Side-chain swaps in an antibody against a CSD domain-containing protein

The surface that this antibody Fv covers on its target, a CSD domain-containing protein, is made mostly of loops. It presents a neighbouring arginine and phenylalanine, several glutamates and stretches of exposed backbone.

Target sequence: MSSSLQTGTVKWFNEAKGFGFITPDDGSKDVFVNFNSIQGNRFQSLTEGEKVEFEVVDGPKGPQAQNVVHSAEVAKL

Starting antibody: VH: QVQLQESGPGLVKPSQTLSLTCSFSGFSLTNPRSGVGWIRQPSGKGLEWLAHITGRDVTFYNPSLKSRLTISKDTSKNQVSLKITSVTAADTAVYFCAHEDASTLALDYWGQGTLVTVSS VL: DIQMTQSTSSLSASVGDRVTITCRASQSVRNQLNWYQQKPGKAVKLLIYYASKLQSGVPSRFSGSGSGTDYTLTISSLQQEDFATYFCQQDLSSLLTFGQGTKLEIK

The two are predicted to dock like this:
């Protein structure tokens, strides 16, 4: 595995517009997430407060999340 | 409580269109966090996912059958329909519908299945 | 396409045994891996989601573990009602795929 996965919490996600922000657990800046970057989510949405795993890439307007997946482990705590 | 039940023709002739209906209760397909998927199982074989539709009309089809599949919903009747065109003997299977939940992303409740046989 | 492989198609075991069923994905599925139980004449039952989360109403003798490409379902003390076929399934991609199943038979 050569990917640098991060974890974080969905700050908010607008289902109608298909985008939102993730707050990384490491304290770095909030990261933009588009519905296209959500893997394993055939619903193409996230819920505020959900724990996620993701990669950060440079985007045209700053850092963006890529390969975003749910982390149900934290939701049960 | 979530319940689903499949209904279909039982017997279909080759080259015809197979139409299946999933009738459900305990959730609404106006809810963007709910979905219904279709899965089939040929006799003595594994499970094959076919298609799904969500409360926001997000649809996906199995690419190996995509040109033959159409999924639609009737939210007022709590029903989802699947059509498979140009059937052959390879489409003989038990067909299941299942509830999908955005929180688990799993197929958390299934119907009992309905057998469809494609025969001359 | 993400292929799911259950290398063992059939297992024999006795009531009280600890049973482990394995599942391998052709690429990492990032714990987006579910386990199902199928018995003849019954609706398929979700047991485990997200690799290790127990579905409501499922007995605690069932557990899931693993990561990346390699996942396991464990039944800690096999009961008579646990003789069934077990499928793994990934939901990382929009094309959902299942393992071919492992049939658990009475010894």
């Amino acid at each position: 595995m050569s990917s640098s996965l991060q974890t974080g919490t969905v700050k908010w996600f607008n289902e109608a517009k298909g985008f939102g922000f993730i707050t990384p657990d490491d304290g770095s800046k909030d990261v933009f997430v588009n519905f296209n970057s959500i893997q394993g989510n055939r619903f193409q949405s996230l819920t505020e407060g959900e724990k996620v795993e993701f990669e950060v890439v440079d985007g045209p307007k700053g850092p963006q999340a890529q390969n975003v997946v749910h982390s149900a482990e934290v939701a049960k705590l | 409580q979530v319940q689903l039940q499949e209904s279909g023709p039982g017997l279909v002739k080759p080259s015809q269109t197979l139409s299946l209906t999933c009738s459900f209760s305990g959730f609404s397909l106006t809810n963007p966090r709910s979905g219904v998927g279709w899965i089939r199982q040929p006799s003595g074989k594994g499970l094959e996912w076919l298609a799904h539709i969500t409360g926001r009309d997000v649809t996906f089809y199995n690419p190996s059958l995509k040109s033959r599949l159409t999924i639609s919903k009737d939210t007022s009747k709590n029903q989802v329909s699947l059509k498979i065109t140009s059937v052959t003997a390879a489409d003989t299977a038990v067909y299941f519908c299942a509830h999908e939940d955005a929180s688990t992303l799993a197929l958390d409740y299934w119907g009992q299945g309905t057998l469809v046989t494609v025969s001359s | 396409d993400i292929q799911m492989t259950q290398s063992t198609s059939s297992l024999s075991a006795s009531v009280g045994d600890r049973v482990t069923i394995t599942c391998r994905a052709s690429q990492s599925v990032r714990n987006q891996l579910n386990w199902y139980q199928q018995k003849p004449g019954k609706a398929v039952k979700l047991l485990i989601y997200y690799a290790s989360k127990l579905q409501s109403g499922v007995p605690s003798r069932f557990s899931g573990s693993g990561s990346g490409t390699d996942y396991t379902l464990t039944i800690s003390s096999l009961q008579q009602e646990d003789f069934a076929t077990y499928f793994c399934q990934q939901d990382l991609s929009s094309l959902l795929t299942f393992g071919q199943g492992t049939k658990l038979e009475i010894k």

Every structure and binding outcome here is computed, and none comes from a measurement. Numbering runs sequentially along each chain and follows no antibody scheme. Antibody residues are marked heavy-chain or light-chain, and all other numbered residues are the target's. Each variant is built on and compared with the running best, initially the starting antibody.

1. Is the predicted effect of heavy-chain Arg33Ser + light-chain Leu92Asp on affinity positive, negative, or null? Result: Positive, and both swaps enter the running best. Heavy-chain Arg33 hydrogen-bonds to Thr47, whereas the shorter serine bonds to Glu15, and heavy-chain Pro32 and Arg56 now settle against Ala16. Light-chain Asp92 gives up the leucine's packing on Gln39 and its backbone hydrogen bond with Gly40. The heavy-chain gains may outweigh those losses, but neither swap is tested alone.

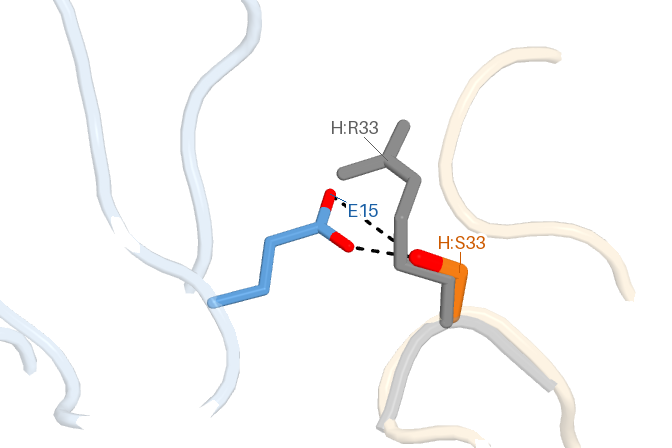
Heavy-chain Arg33Ser is shown near target Glu15, with the old side chain gray, the new one orange and the target blue. Here and below, any dashes link polar atoms that lie close in one sampled model; a bond that most other predictions lack is treated as absent in the text.

2. Would the heavy-chain Pro32Ile + light-chain Asp91Glu variant bind less well than the running best? Result: Yes, it is predicted to bind far less well. Heavy-chain Pro32 rests against Glu15 and Ala16, and light-chain Asp91 forms a salt bridge with Arg42. The variant has no reliably modelled position on the target. Removing proline may loosen its loop, or glutamate's extra carbon may misplace the charge.

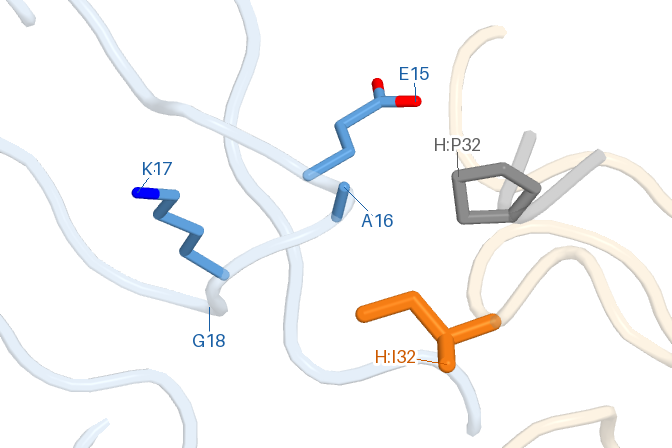
Heavy-chain Pro32Ile is shown beside target Glu15, Ala16, Lys17 and Gly18.

3. Is light-chain Arg30Ser + light-chain Asp92Thr harmful or helpful to the complex? Result: Very harmful, by prediction. Light-chain Arg30 lies against Val69 and His70 and hydrogen-bonds to the His70 backbone, while light-chain Asp92 only grazes Gly40. No dependable pose emerges after the swaps. Serine probably lacks the reach to replace arginine, though the threonine may share the blame.

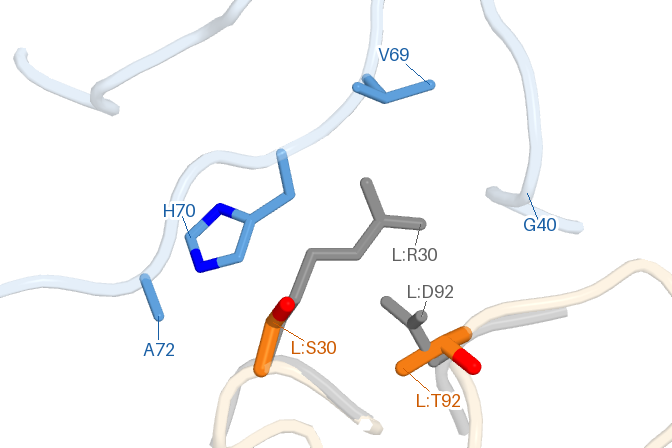
Light-chain Arg30Ser + light-chain Asp92Thr is shown with target Gly40, Val69, His70 and Ala72.

4. Can you tell whether heavy-chain Ser34Glu + light-chain Asp92Gln affects binding? Result: It seems to, as predicted binding weakens sharply. Heavy-chain Ser34 and light-chain Asp92 make only glancing contact, with Phe43 and Gly40 respectively, yet the variant cannot be placed with confidence. Such faint contacts do not explain the loss.

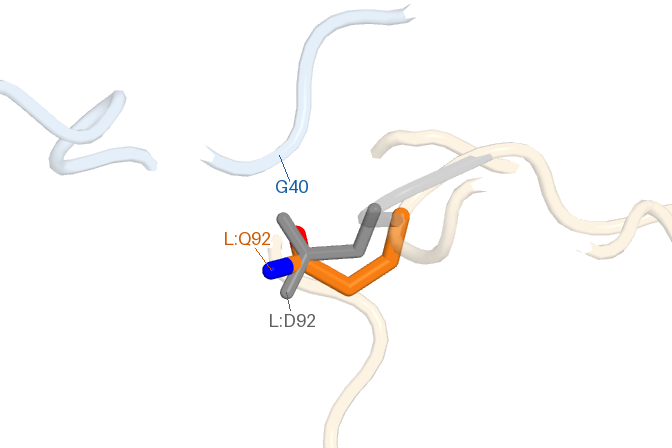
Light-chain Asp92Gln is shown next to target Gly40.

5. What happens to binding in the heavy-chain Arg56Lys variant? Result: It is predicted to fall steeply. The arginine, in CDR-H2, hydrogen-bonds to the backbone of Glu15, Phe43 and Gln44 and leans on Ala16. With lysine, the pose becomes uncertain. Lysine keeps the positive charge, so what it probably lacks is arginine's broad, flat guanidinium group, which can donate hydrogen bonds in several directions and link separate target loops.

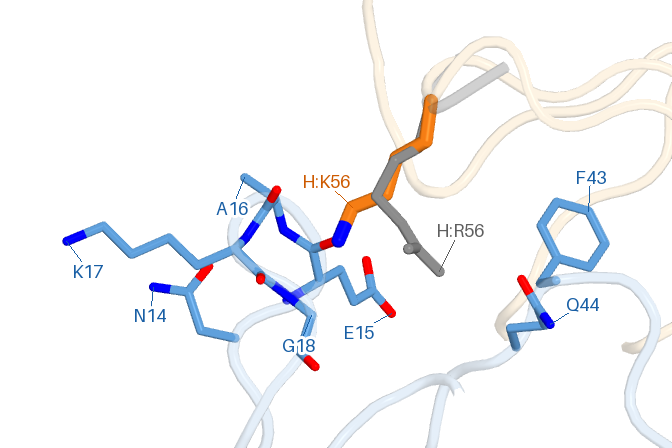
Heavy-chain Arg56Lys is shown among target residues including Glu15, Ala16, Phe43 and Gln44.

6. Would heavy-chain Ala102Trp + light-chain Ser93His disrupt binding? Result: Yes, modelled binding is severely disrupted. Heavy-chain Ala102, in CDR-H3, sets its methyl group against Phe43, and light-chain Ser93 just brushes Gly40. The variant yields no trustworthy arrangement. Both swaps put rings in place of small side chains, so crowding at either site is plausible.

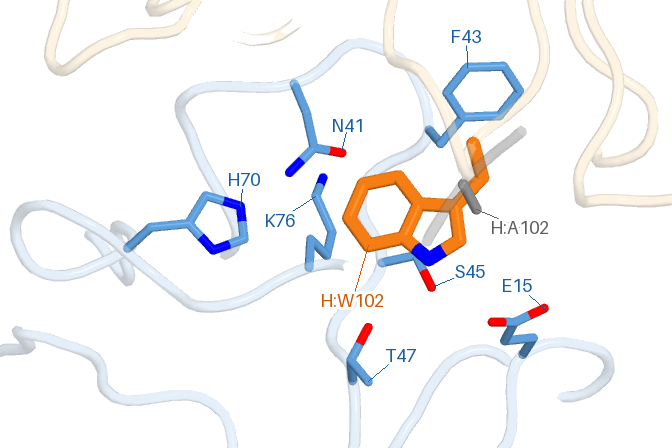
Heavy-chain Ala102Trp is shown with target residues including Asn41, Phe43, Ser45 and Thr47.

7. Is the predicted effect of light-chain Asp92Tyr on affinity positive, negative, or null? Result: Negative. Where aspartate hardly meets Gly40, tyrosine makes a backbone-to-backbone hydrogen bond with it and lies against Gln39 and Val69. Other light-chain contacts form too, but heavy-chain Ser33 loses its bond to Glu15, and heavy-chain Pro32 and Arg56 leave Ala16. The large ring may improve the local fit at a cost across the interface.

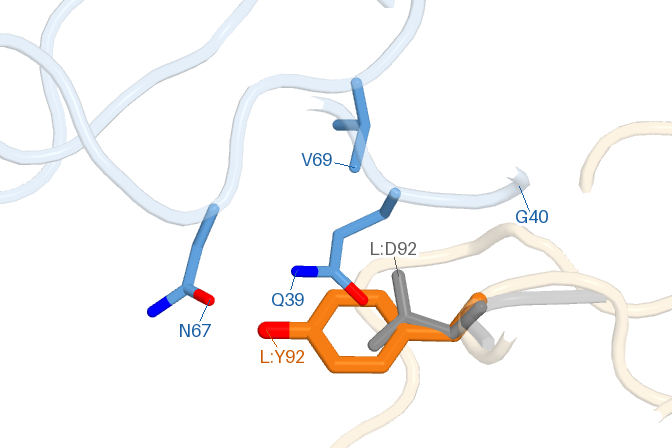
Light-chain Asp92Tyr is shown with target Gln39, Gly40, Asn67 and Val69.

8. Would the heavy-chain Val58Trp + heavy-chain Ser103Leu variant bind less well than the running best? Result: Yes, much less well in the prediction. Heavy-chain Val58 sits against Gln44, while heavy-chain Ser103 scarcely reaches Thr47. The variant's placement is unresolved. Tryptophan may be too large for the valine's space, although this pair cannot separate the two effects.

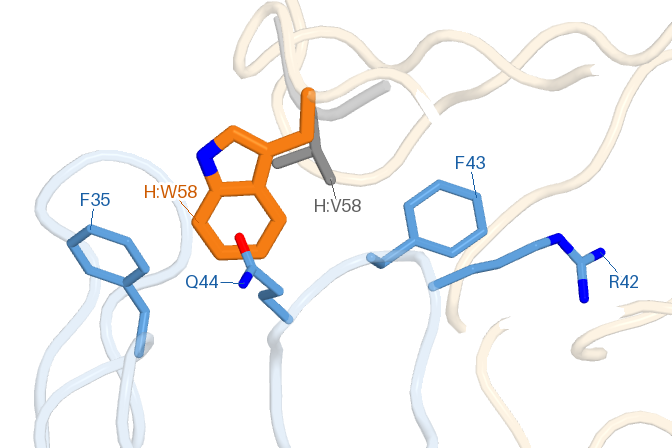
Heavy-chain Val58Trp is shown near target Phe35, Arg42, Phe43 and Gln44.

9. Is heavy-chain Ser33Asn + light-chain Asp92Asn harmful or helpful to the complex? Result: It is predicted to be very harmful. The swaps replace the hydroxyl that bonds to Glu15 and neutralize a side chain in marginal contact with Gly40, and no reliable pose remains. Asparagine can also hydrogen-bond, but its longer amide may not suit the serine's site. Neither swap is isolated.

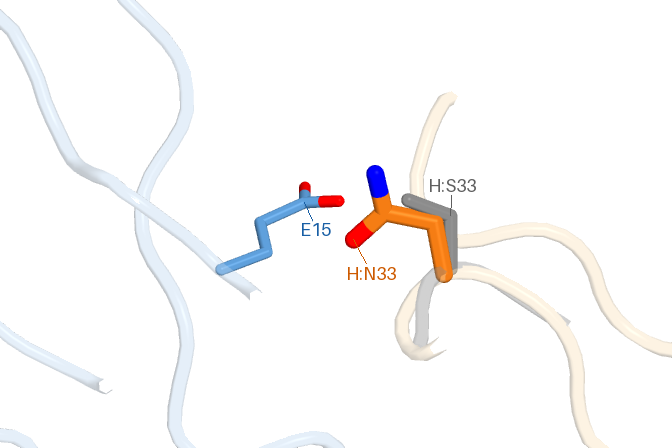
Heavy-chain Ser33Asn is shown beside target Glu15.

10. Can you tell whether heavy-chain Glu100Ser + light-chain Arg30Gly affects binding? Result: It seems to, with a large drop in computed binding. Heavy-chain Glu100 pairs its charge with Arg42 and touches Phe43, while light-chain Arg30 holds Val69 and His70. The variant has no convincing pose. Shortening both side chains probably removes an anchor from each chain, and either loss might suffice.

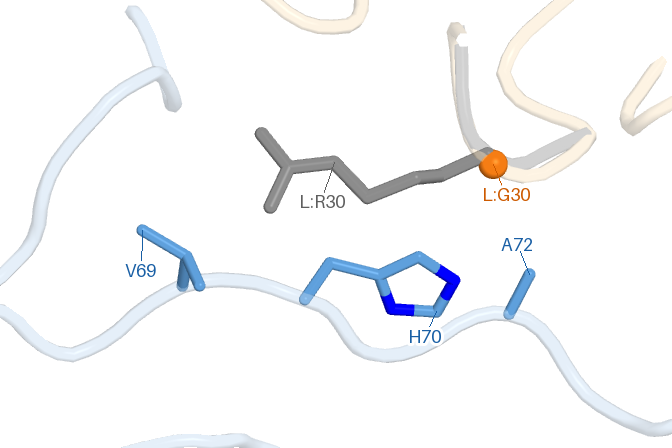
Light-chain Arg30Gly is shown with target Val69, His70 and Ala72.

11. What happens to binding in the light-chain Gln32His variant? Result: It is expected to go down. Both side chains rest on His70, so the difference appears among their CDR-L1 neighbours. Light-chain Arg30 stops packing against Val69 and His70, and light-chain Asn31 leaves Ala72. The stiffer ring may nudge this loop out of register.

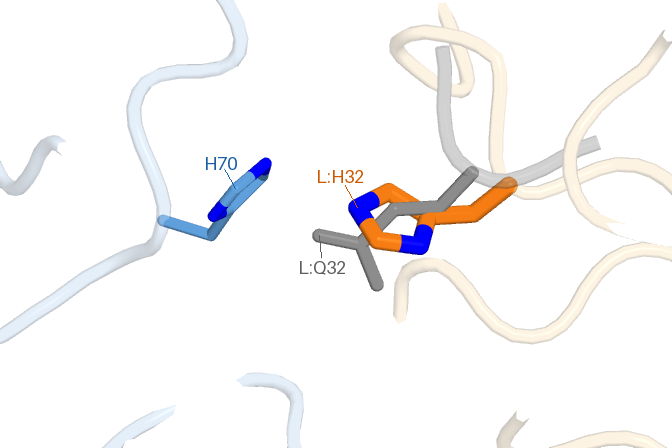
Light-chain Gln32His is shown next to target His70.

12. Would light-chain Gln32Arg disrupt binding? Result: No, it enhances predicted binding and joins the running best. Arginine keeps the contact with His70 and adds a salt bridge to Glu50 and a hydrogen bond to the Gly40 backbone. Elsewhere, heavy-chain Val58 gains contact with Phe43, and light-chain Tyr50 with Glu73. A long, flexible, positive side chain appears to reach partners that glutamine and histidine miss in this setting.

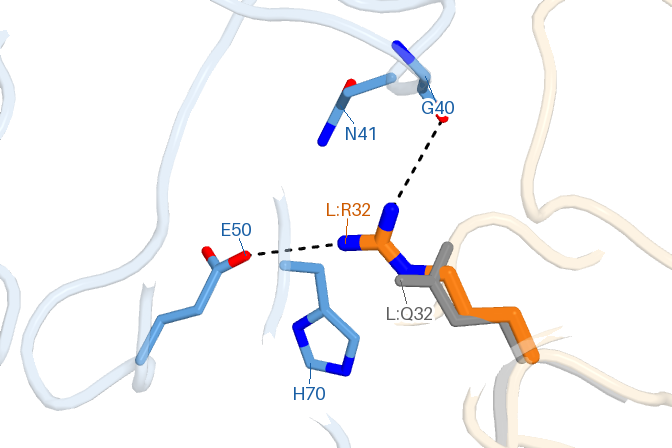
Light-chain Gln32Arg is shown with target Gly40, Asn41, Glu50 and His70.

13. Is the predicted effect of heavy-chain Ser103Leu + light-chain Asp92Leu on affinity positive, negative, or null? Result: Positive, and both swaps are carried forward. Heavy-chain Leu103 lies against Glu50 and Val74, where serine only skimmed Thr47. Light-chain Leu92, the starting residue, recovers its packing on Gln39 and backbone bond with Gly40. The pose shifts: light-chain Arg30 gains a salt bridge to Glu53, while heavy-chain Pro32 and Arg56 leave Ala16, so those Ala16 contacts seem dispensable. Added nonpolar packing plausibly helps, but neither leucine can take sole credit.

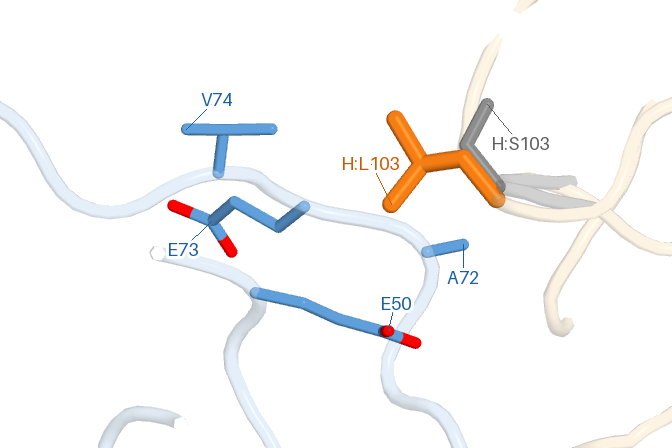
Heavy-chain Ser103Leu is shown with target Glu50, Ala72, Glu73 and Val74.

14. Would the heavy-chain Asp101Glu + light-chain Leu92Thr variant bind less well than the running best? Result: Yes, it is computed to bind far less well. Heavy-chain Asp101 has only slight contact with Phe43, while light-chain Leu92 engages Gln39 and Gly40. The new complex cannot be modelled with confidence. Threonine may be too short to pack as leucine does, or the longer acid may distort CDR-H3.

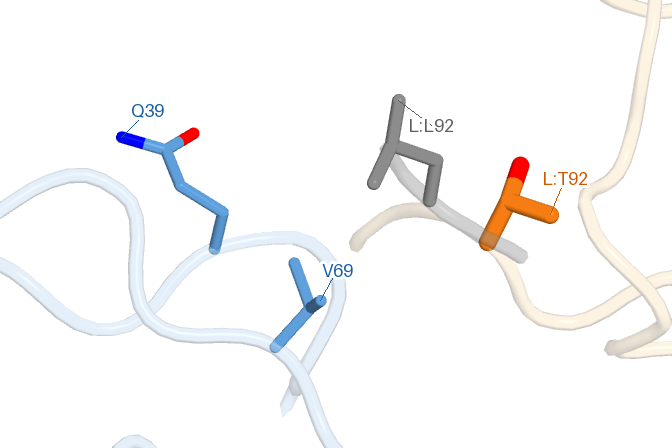
Light-chain Leu92Thr is shown near target Gln39 and Val69.

15. Is heavy-chain Leu103Lys harmful or helpful to the complex? Result: Harmful, according to the prediction. Lysine forms no salt bridge with Glu50, loses the leucine's packing there and on Val74, and merely grazes Thr47, as serine did. This single swap suggests that the site rewards nonpolar contact more than a complementary charge.

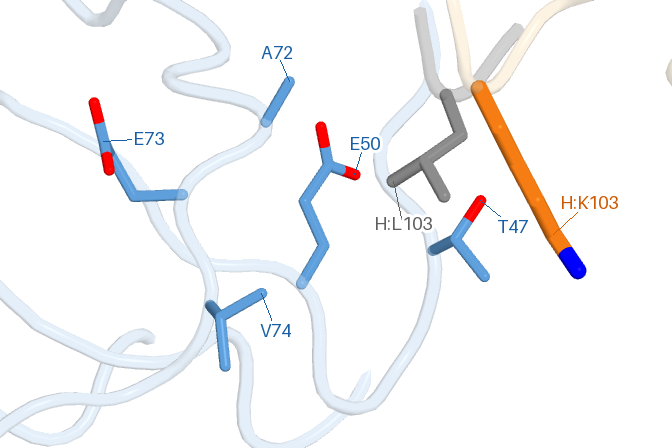
Heavy-chain Leu103Lys is shown with target residues including Thr47, Glu50 and Val74.

16. Can you tell whether light-chain Arg32Ala + light-chain Lys53Asn affects binding? Result: It seems to, and predicted binding weakens greatly. In the running best's shifted pose, light-chain Arg32 lies on Val69 and bonds to the His70 backbone, whereas alanine keeps no lasting contact. Light-chain Lys53 touches Ala72 and forms a salt bridge with Glu73, both of which asparagine hardly reaches. Light-chain Tyr50 also loses its hydrogen bond to Ser71. Together the swaps appear to loosen the hold on this whole segment.

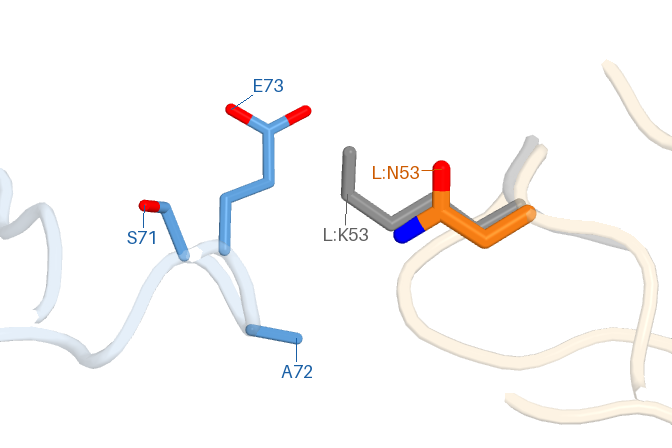
Light-chain Lys53Asn is shown beside target Ser71, Ala72 and Glu73.

17. What happens to binding in the heavy-chain Leu105Asp + light-chain Lys53Arg variant? Result: It is predicted to go down. Heavy-chain Asp105 keeps the backbone hydrogen bond to Arg42 and adds a salt bridge to it, but loses the leucine's packing on Phe43 and His70. Light-chain Arg53 retains the Glu73 salt bridge and trades packing on Ala72 for hydrogen bonds to the Ser71 and Ala72 backbone. The new polar contacts may not repay the lost packing and the cost of stripping water from a charge, though the swaps are not tested separately.

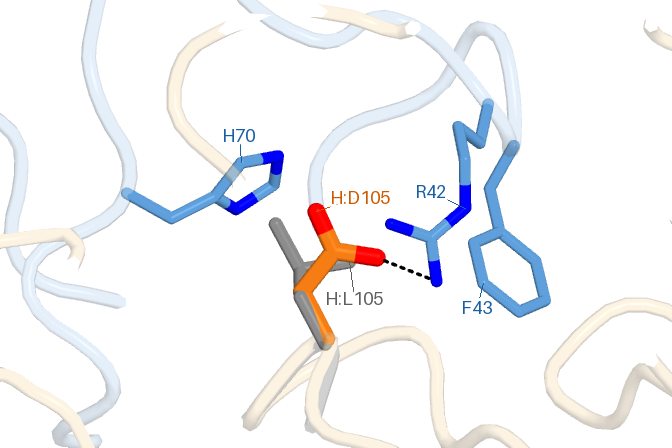
Heavy-chain Leu105Asp is shown with target Arg42, Phe43 and His70.

The best design overall is variant 13, predicted to bind far better than the start and with a confidently modelled interface. It carries heavy-chain Arg33Ser + heavy-chain Ser103Leu + light-chain Gln32Arg, with light-chain Leu92 back in place.

Final antibody: VH: QVQLQESGPGLVKPSQTLSLTCSFSGFSLTNPSSGVGWIRQPSGKGLEWLAHITGRDVTFYNPSLKSRLTISKDTSKNQVSLKITSVTAADTAVYFCAHEDALTLALDYWGQGTLVTVSS VL: DIQMTQSTSSLSASVGDRVTITCRASQSVRNRLNWYQQKPGKAVKLLIYYASKLQSGVPSRFSGSGSGTDYTLTISSLQQEDFATYFCQQDLSSLLTFGQGTKLEIK

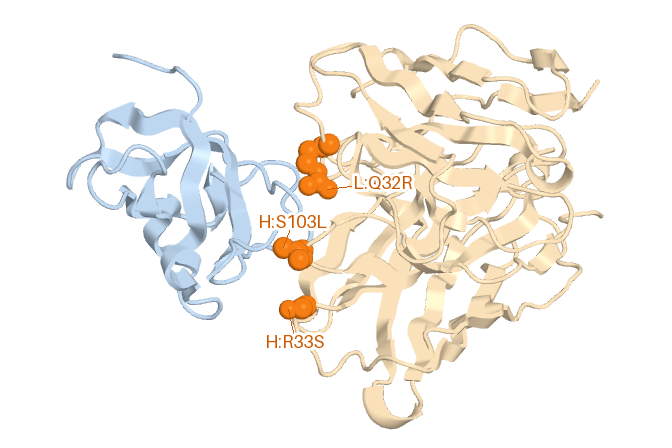
The whole final complex is shown with the target pale blue, the antibody pale orange and the side chains that differ from the start as orange spheres.

The predictions favor a binder that surrounds target Arg42 and Phe43. Heavy-chain Glu100 supplies the opposite charge, while heavy-chain His52, Thr54, Ala102 and Leu105 and light-chain Leu96 supply packing. Arginine is preferred to lysine at heavy-chain position 56, where it bonds to target backbone. Leucine suits heavy-chain position 103, against Glu50 and Val74, and the best design also has it at light-chain position 92, against Gln39. Along target Val69 to Glu73, the predictions favor long, positive side chains at light-chain positions 30, 32 and 53, alongside light-chain Tyr50.

Single swaps argue against histidine at light-chain position 32, tyrosine at light-chain position 92 and lysine at heavy-chain positions 56 and 103. Less certainly, because the evidence comes from pairs, the predictions disfavor tryptophan at heavy-chain positions 58 and 102, shortening the charged anchors, and exchanging the packing of heavy-chain Leu105 for another salt bridge.